The target is a putative N-acetyltransferase from Alphaproteobacteria.

Target sequence: MTTYISRGLSKPFAEYVLDKFSPDSFACAIATDQLVLSEDDTGVTGYIRLKHGQSSPIAGCVGTELATLYIRPPLQGQGIGRALLSHAVSLAAGRSSPVLWLTVNCENQRAQGFYTAHGFSVAGRTQFVLDGQTYPNAVLRRDLS

Starting minibinder: MKKKKKKLIEIKNKLDALKFLLAASYQLVEILLPEDYEEVVKEFEKIYKKSIKKGSSSSLYDVVSKKRKFIIFELKKKKN

Predicted complex (target, then binder):
């Protein structure tokens, strides 16, 4: 779950998001994923969630998934995203992962621009399906070898 | 470029886990209730502060459950 572009706040979308933020999902993330917080003197500013050893939707693209990179909106543009992403690269490389990969909604041009400016390229396309509707997502990768 | 100390924290203990829940709560409110962000995050921060006082792992589930109930309630207040 990387970046959302809402086409209106539908009930199926709200239910999907609430499930991803459920008690079981948080317990799973804490137990199995690598979580890194960004913090300053005002408090928590963002976080990343990494899943190691993950097969992406693209054949041959296997490695660390950047499942979340989140920064609070008032703090965007202050280099926090770059710092979190650089840390994610270091952690993936420390696991000897050949790639760091993620998915992003094709409509989210800002996020795609951010990742391509930081060494990611398009590995392919995938579909996110919700309530009978499809949302094309790009799979982005950064080679670490 | 204000002289703020930034740090990155890998989750290692229950306090870090509570901070993660708070960070994820900001994201959740931004996605589902952007127009009510300030009001809703204040309620989530109250829940977070209570959870720090309790200091148990069972309170993490309670924290998430209370946040879910509050989000659902706020969503129902919006038309449609």
């Amino acid at each position: 779950m990387t970046t959302y572009i809402s086409r209106g706040l539908s009930k199926p979308f709200a239910e999907y998001v609430l499930d991803k933020f459920s008690p079981d999902s948080f317990a799973c993330a804490i137990a199995t994923d690598q979580l890194v917080l960004s913090e300053d003197d005002t408090g928590v500013t963002g976080y990343i969630r990494l899943k190691h050893g993950q097969s992406s939707p693209i054949a041959g693209c296997v490695g660390t998934e950047l499942a979340t990179l989140y920064i609070r909106p008032p703090l965007q543009g202050q280099g926090i995203g770059r710092a979190l992403l650089s840390h994610a690269v270091s952690l993936a490389a420390g696991r000897s992962s050949p790639v760091l990969w993620l998915t992003v909604n094709c409509e989210n041009q800002r996020a795609q621009g951010f990742y391509t400016a930081h060494g990611f390229s398009v590995a392919g396309r995938t579909q996110f399906v919700l309530d009978g509707q499809t949302y094309p997502n790009a799979v982005l990768r950064r080679d670490l070898s | 470029m204000k002289k703020k100390k930034k740090k990155l924290i890998e989750i290692k203990n229950k306090l870090d886990a509570l901070k993660f829940l708070l960070a994820a709560s900001y994201q959740l409110v931004e996605i589902l209730l952007p127009e009510d962000y300030e009001e809703v995050v204040k309620e989530f921060e109250k829940i977070y502060k209570k959870s720090i006082k309790k200091g148990s792992s069972s309170s993490l589930y309670d924290v998430v459950s209370k946040k879910r109930k509050f989000i659902i309630f706020e969503l129902k207040k919006k038309k449609n």

Every structure and every change in binding described here is computed, not measured.

## Round 1

Q: What do the binder substitutions Ile11→Phe, in a loop, and Leu28→Phe, in the first helix, do?

A: Predicted binding is reduced. Phe11 keeps the backbone hydrogen bond to target Leu35 but trades target Leu37 for Ile30. Phe28 meets target Phe21, as leucine does. Several hydrophobic contacts disappear elsewhere, so the rings may disturb the fit.

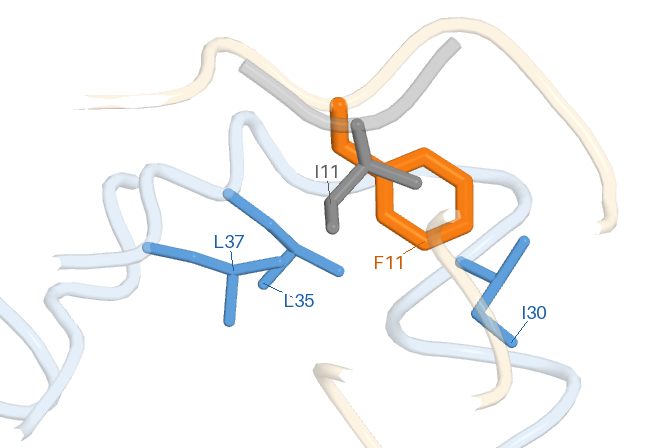
Ile11→Phe beside target Ile30, Leu35 and Leu37, with the old side chain gray, the new one orange and target residues blue. Throughout, dashed lines are the polar contacts of just the one model drawn; some don't hold up in repeat predictions, and the text doesn't count them.

## Round 2

Q: How about Leu8→Asp, in the strand, with Ala24→Asp, in the first helix?

A: The variant scores far below the starting design, with no reliable pose. Leu8 normally rests against target Ser38, Leu84 and His87, and Ala24 against target Phe21, Phe26 and Tyr47. Burying charges on these largely nonpolar surfaces is probably costly.

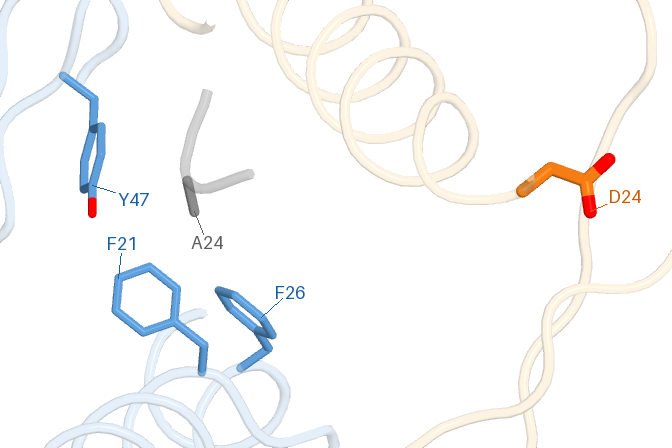
Ala24→Asp, overlaid on the earlier pose, with target Phe21, Phe26 and Tyr47.

## Round 3

Q: What follows from Lys19→Arg and Tyr61→Phe, in the first and third helices?

A: Predicted binding is essentially unchanged, and the starting design stays. Arg19 preserves the salt bridge to target Glu39 and contact with Leu37, losing Val44. Phe61 keeps target Pro23 but loses Ala27. Retaining charge and aromatic character seems sufficient.

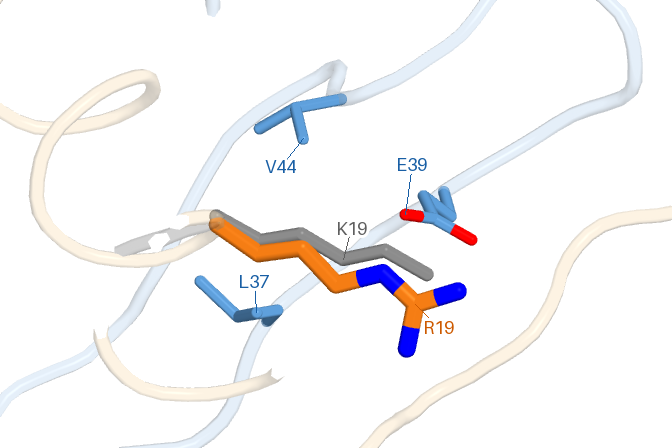
Lys19→Arg with target Leu37, Glu39 and Val44.

## Round 4

Q: And Leu21→Glu with Gln27→Val, both in the first helix?

A: This is a much poorer predicted binder, and its placement is uncertain. Leu21 ordinarily touches target Phe26, an unlikely partner for a carboxylate. Gln27 lies among target Phe21, Tyr47 and Tyr70, making a hydrogen bond to Tyr47 that valine's side chain cannot.

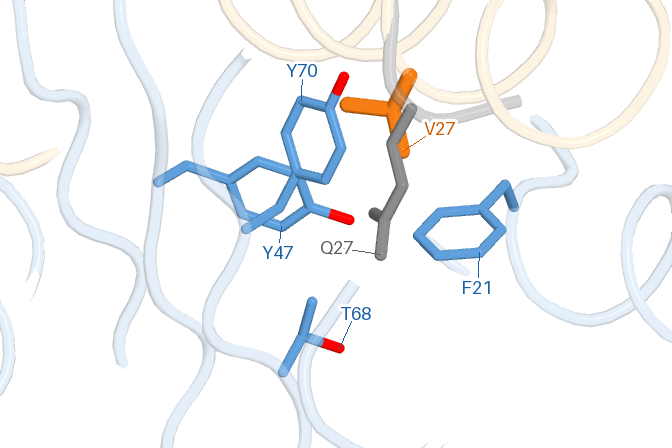
Gln27→Val with target Phe21, Tyr47 and Tyr70.

## Round 5

Q: What happens with Ile11→Leu and Lys19→Gly?

A: Predicted binding is sharply reduced, and no convincing complex emerges. Glycine cannot supply the salt bridge to target Glu39 and tends to destabilize helices. Leucine may also fit differently against target Leu35 and Leu37.

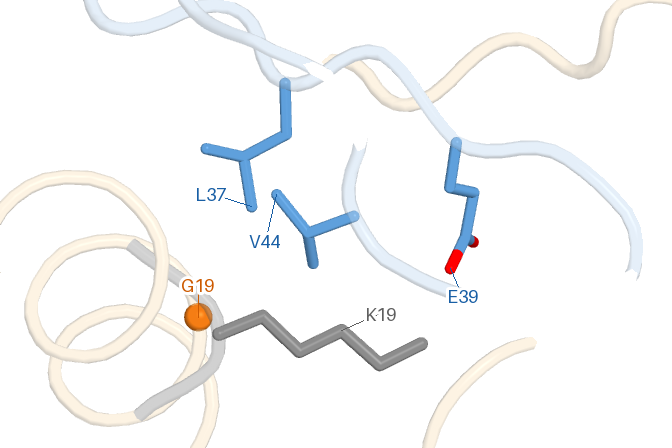
Lys19→Gly with target Leu37, Glu39 and Val44.

## Round 6

Q: How do Tyr26→Glu and Glu30→Asp, a turn apart in the first helix, fare?

A: The pair underperforms in silico. Glu26 gains a salt bridge to target Arg72 but gives up the ring's packing against target Tyr70. The shorter Asp30 loses its hydrogen bond to that tyrosine. The new charge pair apparently cannot compensate.

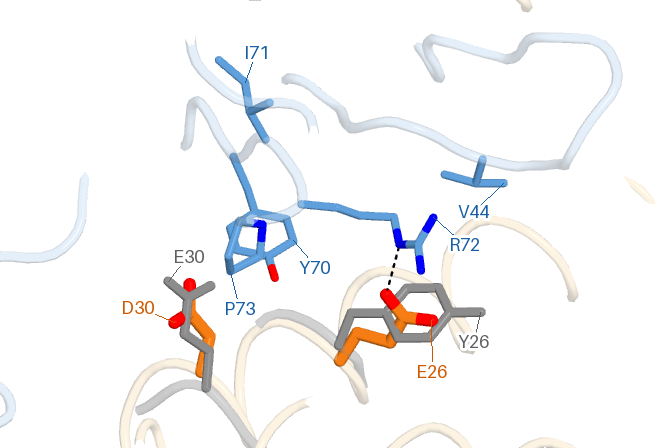
Tyr26→Glu and Glu30→Asp with target Tyr70, Arg72 and Pro73.

## Round 7

Q: What about Glu30→Val together with Arg68→Leu, in the third helix?

A: The design is predicted to bind more weakly. Val30 retains target Pro73 but loses Tyr70. Leu68 still touches target Leu18, without arginine's hydrogen bond to its backbone. Both sites may need a polar tip.

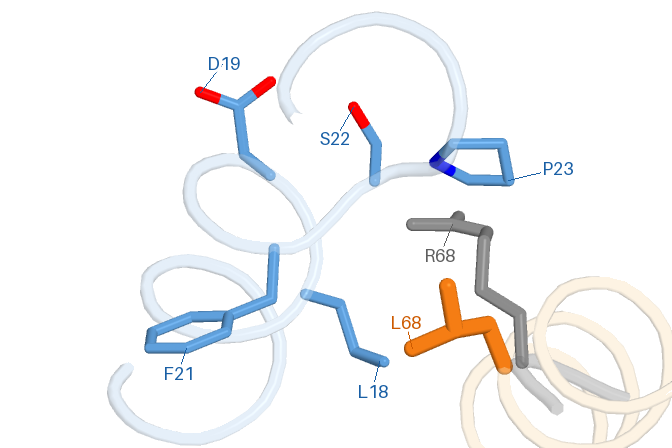
Arg68→Leu with target Leu18, Phe21 and Ser22.

## Round 8

Q: Where do Lys19→Met and the loop substitution Leu32→Lys lead?

A: They give a far poorer predicted binder with no dependable pose. Methionine lacks the charge to pair with target Glu39, while lysine brings charge to a position facing target Ala14, Val17 and Leu18. Either mismatch could be responsible.

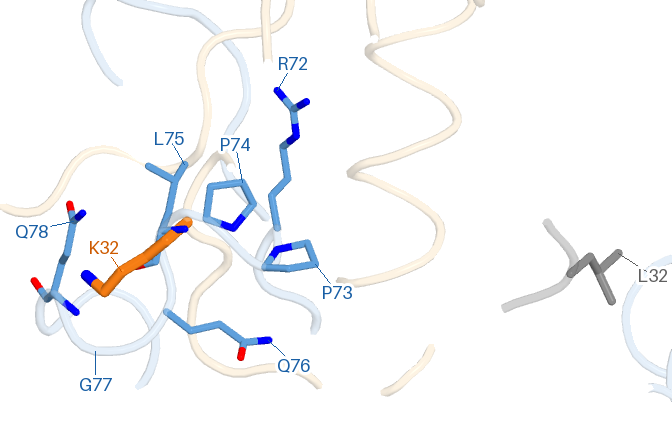
Leu32→Lys, overlaid on the earlier pose, with target Arg72, Pro73 and Pro74.

## Round 9

Q: Suppose Arg68→Leu is paired with Tyr37→Glu, in the second helix?

A: The variant scores below the starting design. Tyrosine's hydrogen bond to target Arg72 goes, and Glu37 forms no salt bridge in its place, only grazing target Pro73. Leu68 hardly reaches target Leu18. Both replacements may be too short.

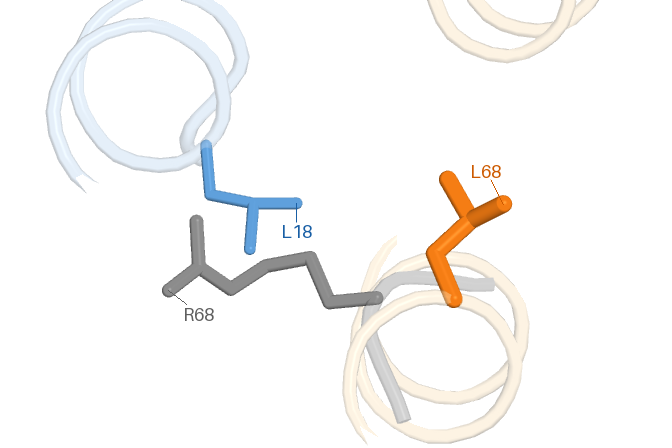
Arg68→Leu beside target Leu18, with the old binder overlaid on the new pose.

## Round 10

Q: What is the effect of Leu8→Gly and Gln27→Asn?

A: Predicted binding is greatly reduced, leaving no trustworthy pose. Glycine removes the side chain that covers target Leu84 and His87, and may loosen the strand. Asparagine keeps the amide but might fall short of target Tyr47.

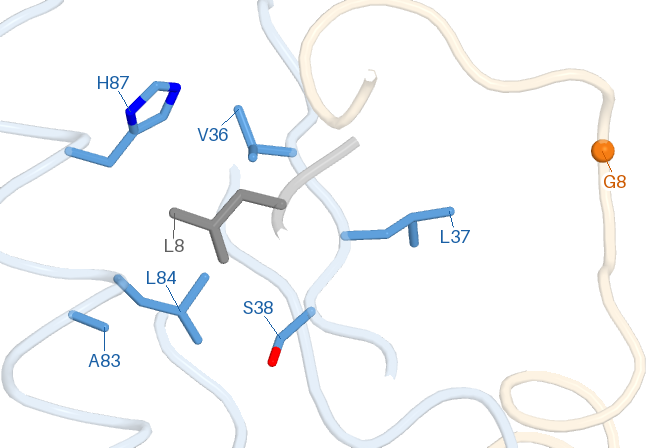
Leu8→Gly, overlaid on the earlier pose, with target Ser38, Leu84 and His87.

## Round 11

Q: What comes of Ala23→Trp and Glu30→Trp in the first helix?

A: The design underperforms badly in silico and cannot be placed with confidence. Ala23 sits against target Tyr47, where there may be little room for an indole. Trp30 also removes the carboxylate that hydrogen-bonds to target Tyr70.

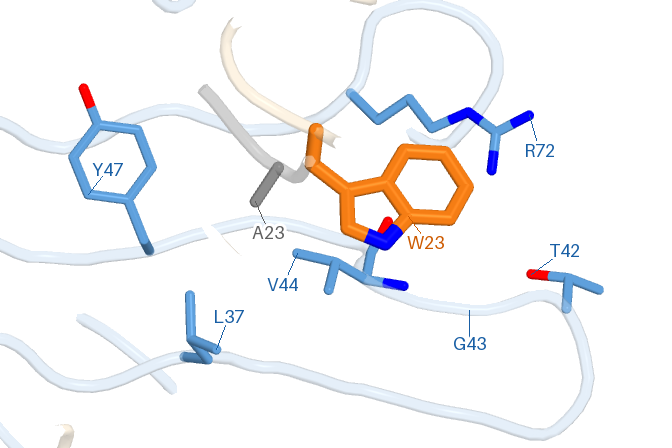
Ala23→Trp with target Leu37, Val44 and Tyr47.

## Round 12

Q: How do two loop substitutions, Ile11→Val and Leu33→Pro, turn out?

A: Predicted binding is improved, making this the best design so far, and both carry forward. Val11 keeps isoleucine's contacts with target Leu35 and Leu37. Position 33 has no lasting target contact before or after, though proline may stiffen its loop. Binder Ala17 and Leu21 gain target Ile30, while binder Leu32 loses target Ala14 and Val17. The contacts offer no clear explanation.

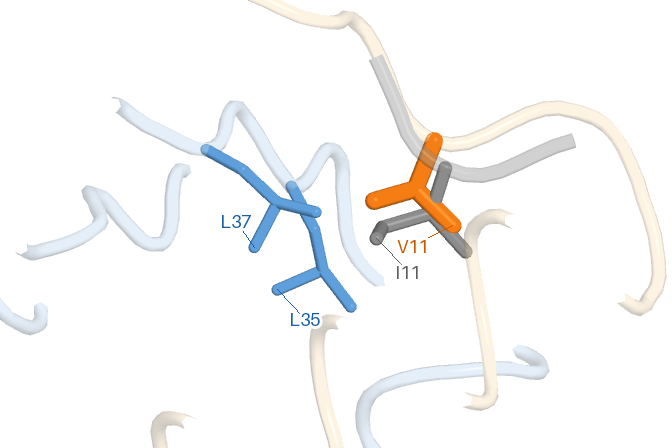
Ile11→Val with target Leu35 and Leu37.

## Round 13

Q: On this new background, what do Phe20→Tyr and Leu21→Ala do in the first helix?

A: The variant scores far below the best design so far. Tyr20 keeps target Phe26, Ala29, Leu35 and Tyr47 but loses Ile30. Ala21 also loses target Ile30 and only brushes Phe26. This hydrophobic patch probably suits neither an added hydroxyl nor a gap.

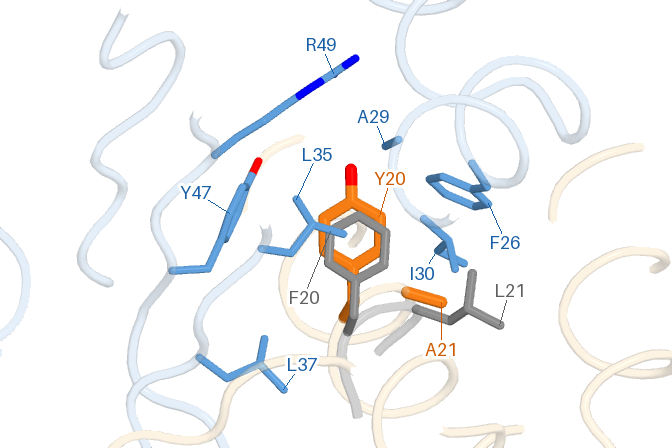
Phe20→Tyr and Leu21→Ala with target Phe26, Ile30, Leu35 and Tyr47.

## Round 14

Q: What about Val11→Met and Leu21→Met?

A: The design is predicted to bind much more weakly, without a reliable pose. Val11 normally meets target Leu35 and Leu37, and Leu21 target Phe26 and Ile30. Methionine is also hydrophobic, so its shape or flexibility may be the difficulty.

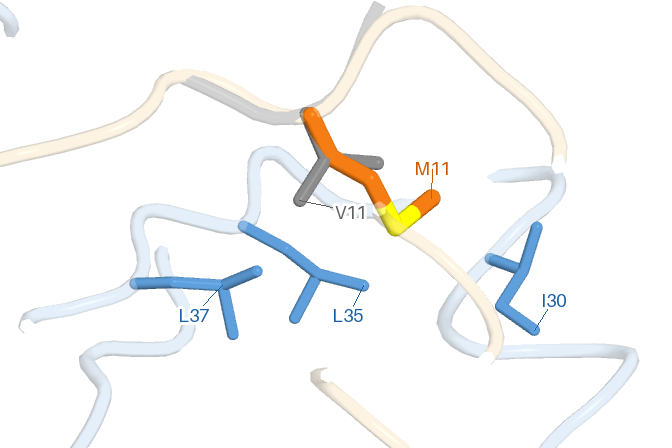
Val11→Met with target Ile30, Leu35 and Leu37.

## Round 15

Q: How does Glu30→Asp fare alongside Tyr61→Lys?

A: Predicted binding is strongly reduced. Asp30 keeps the hydrogen bond to target Tyr70 this time, but lacks the salt bridge to target Arg7 that Glu30 makes in the best design so far. Lys61 loses target Pro23. Reach at 30 and a ring at 61 may both matter.

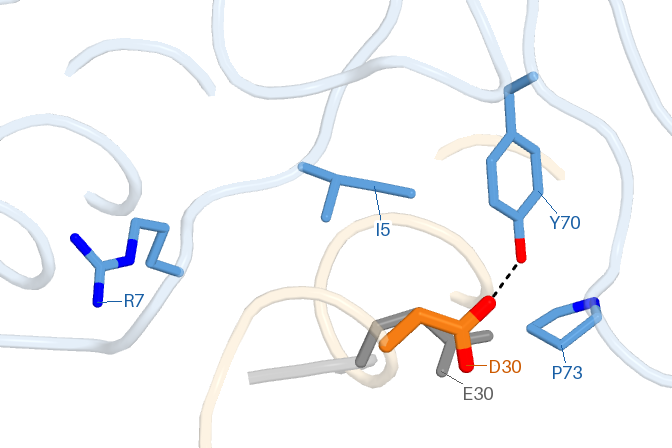
Glu30→Asp with target Arg7, Tyr70 and Pro73.

## Round 16

Q: And Ala24→Met combined with Glu30→Trp?

A: This is a far poorer predicted binder. Met24 adds target Phe21 and Tyr47 to alanine's contact with Phe26. Trp30, however, keeps only target Pro73, losing Arg7 and Tyr70. Those lost polar bonds are a plausible cause, though crowding at 24 remains possible.

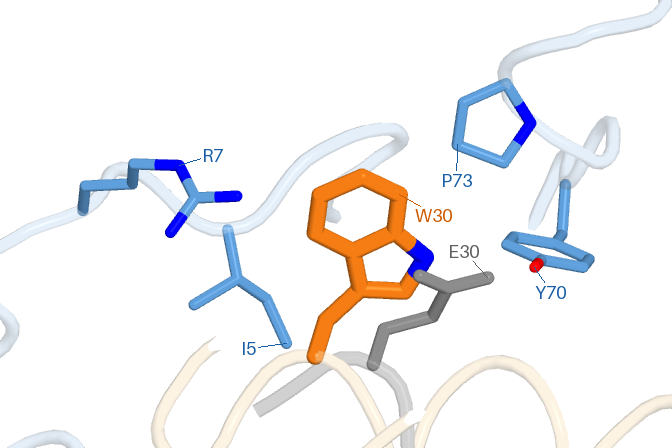
Glu30→Trp with target Arg7, Tyr70 and Pro73.

## Round 17

Q: What results from Lys4→Arg, in the N-terminal loop, and Tyr26→Phe?

A: The pair outperforms the best design so far in silico, and both are kept. Where lysine only skims target Asp40, Asp41 and Thr42, Arg4 forms a salt bridge to Asp40. Binder Phe26 still packs against target Tyr70 and Arg72, suggesting the hydroxyl is dispensable. Binder Glu45 also gains a salt bridge to target Arg72. The new charge pairs may explain the gain.

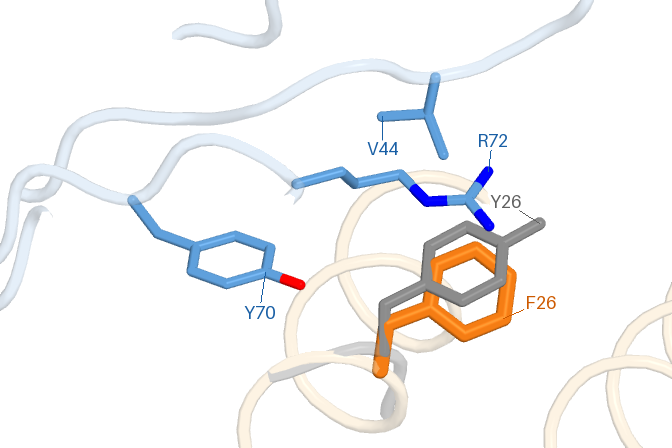
Tyr26→Phe with target Val44, Tyr70 and Arg72.

## What the predictions favor

The best design overall is a better predicted binder than the start, carrying Lys4→Arg, Ile11→Val, Tyr26→Phe and Leu33→Pro.

Final sequence: MKKRKKKLIEVKNKLDALKFLLAASFQLVEILPPEDYEEVVKEFEKIYKKSIKKGSSSSLYDVVSKKRKFIIFELKKKKN

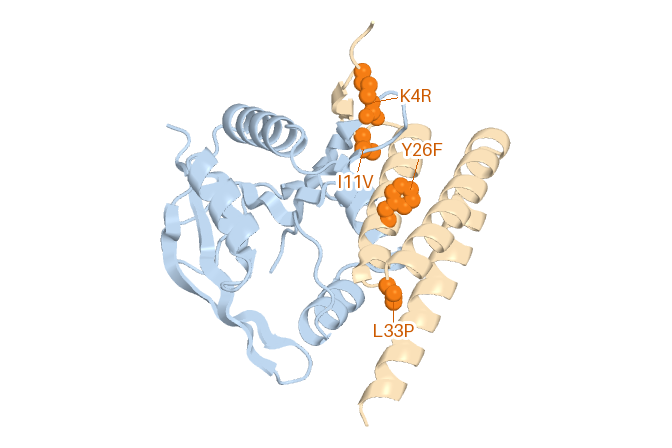
The final complex, with the target pale blue, the binder pale orange and the substituted side chains as orange spheres.

Substitutions come in pairs throughout, so preferences at single positions are inferences. The predictions favor backbone pairing of binder residues 7, 9 and 11 with target Glu39, Leu37 and Leu35, with leucine at 8 and a compact, β-branched side chain at 11. In the binder's first helix, they favor Phe20 and Leu21 against target Phe26 and its neighbors, alanines at 23 and 24, Gln27 reaching target Tyr47, and a ring at 26 against target Tyr70 and Arg72.

Around this core, they favor positive charges at binder positions 4 and 19 for target Asp40 and Glu39, glutamate at 30 for target Tyr70 and Arg7, a ring at 61 for target Pro23, and arginine at 68 for the backbone of target Leu18. They disfavor charges on hydrophobic patches, glycine at packing positions, bulk in place of the alanines, and side chains that give up these polar bonds.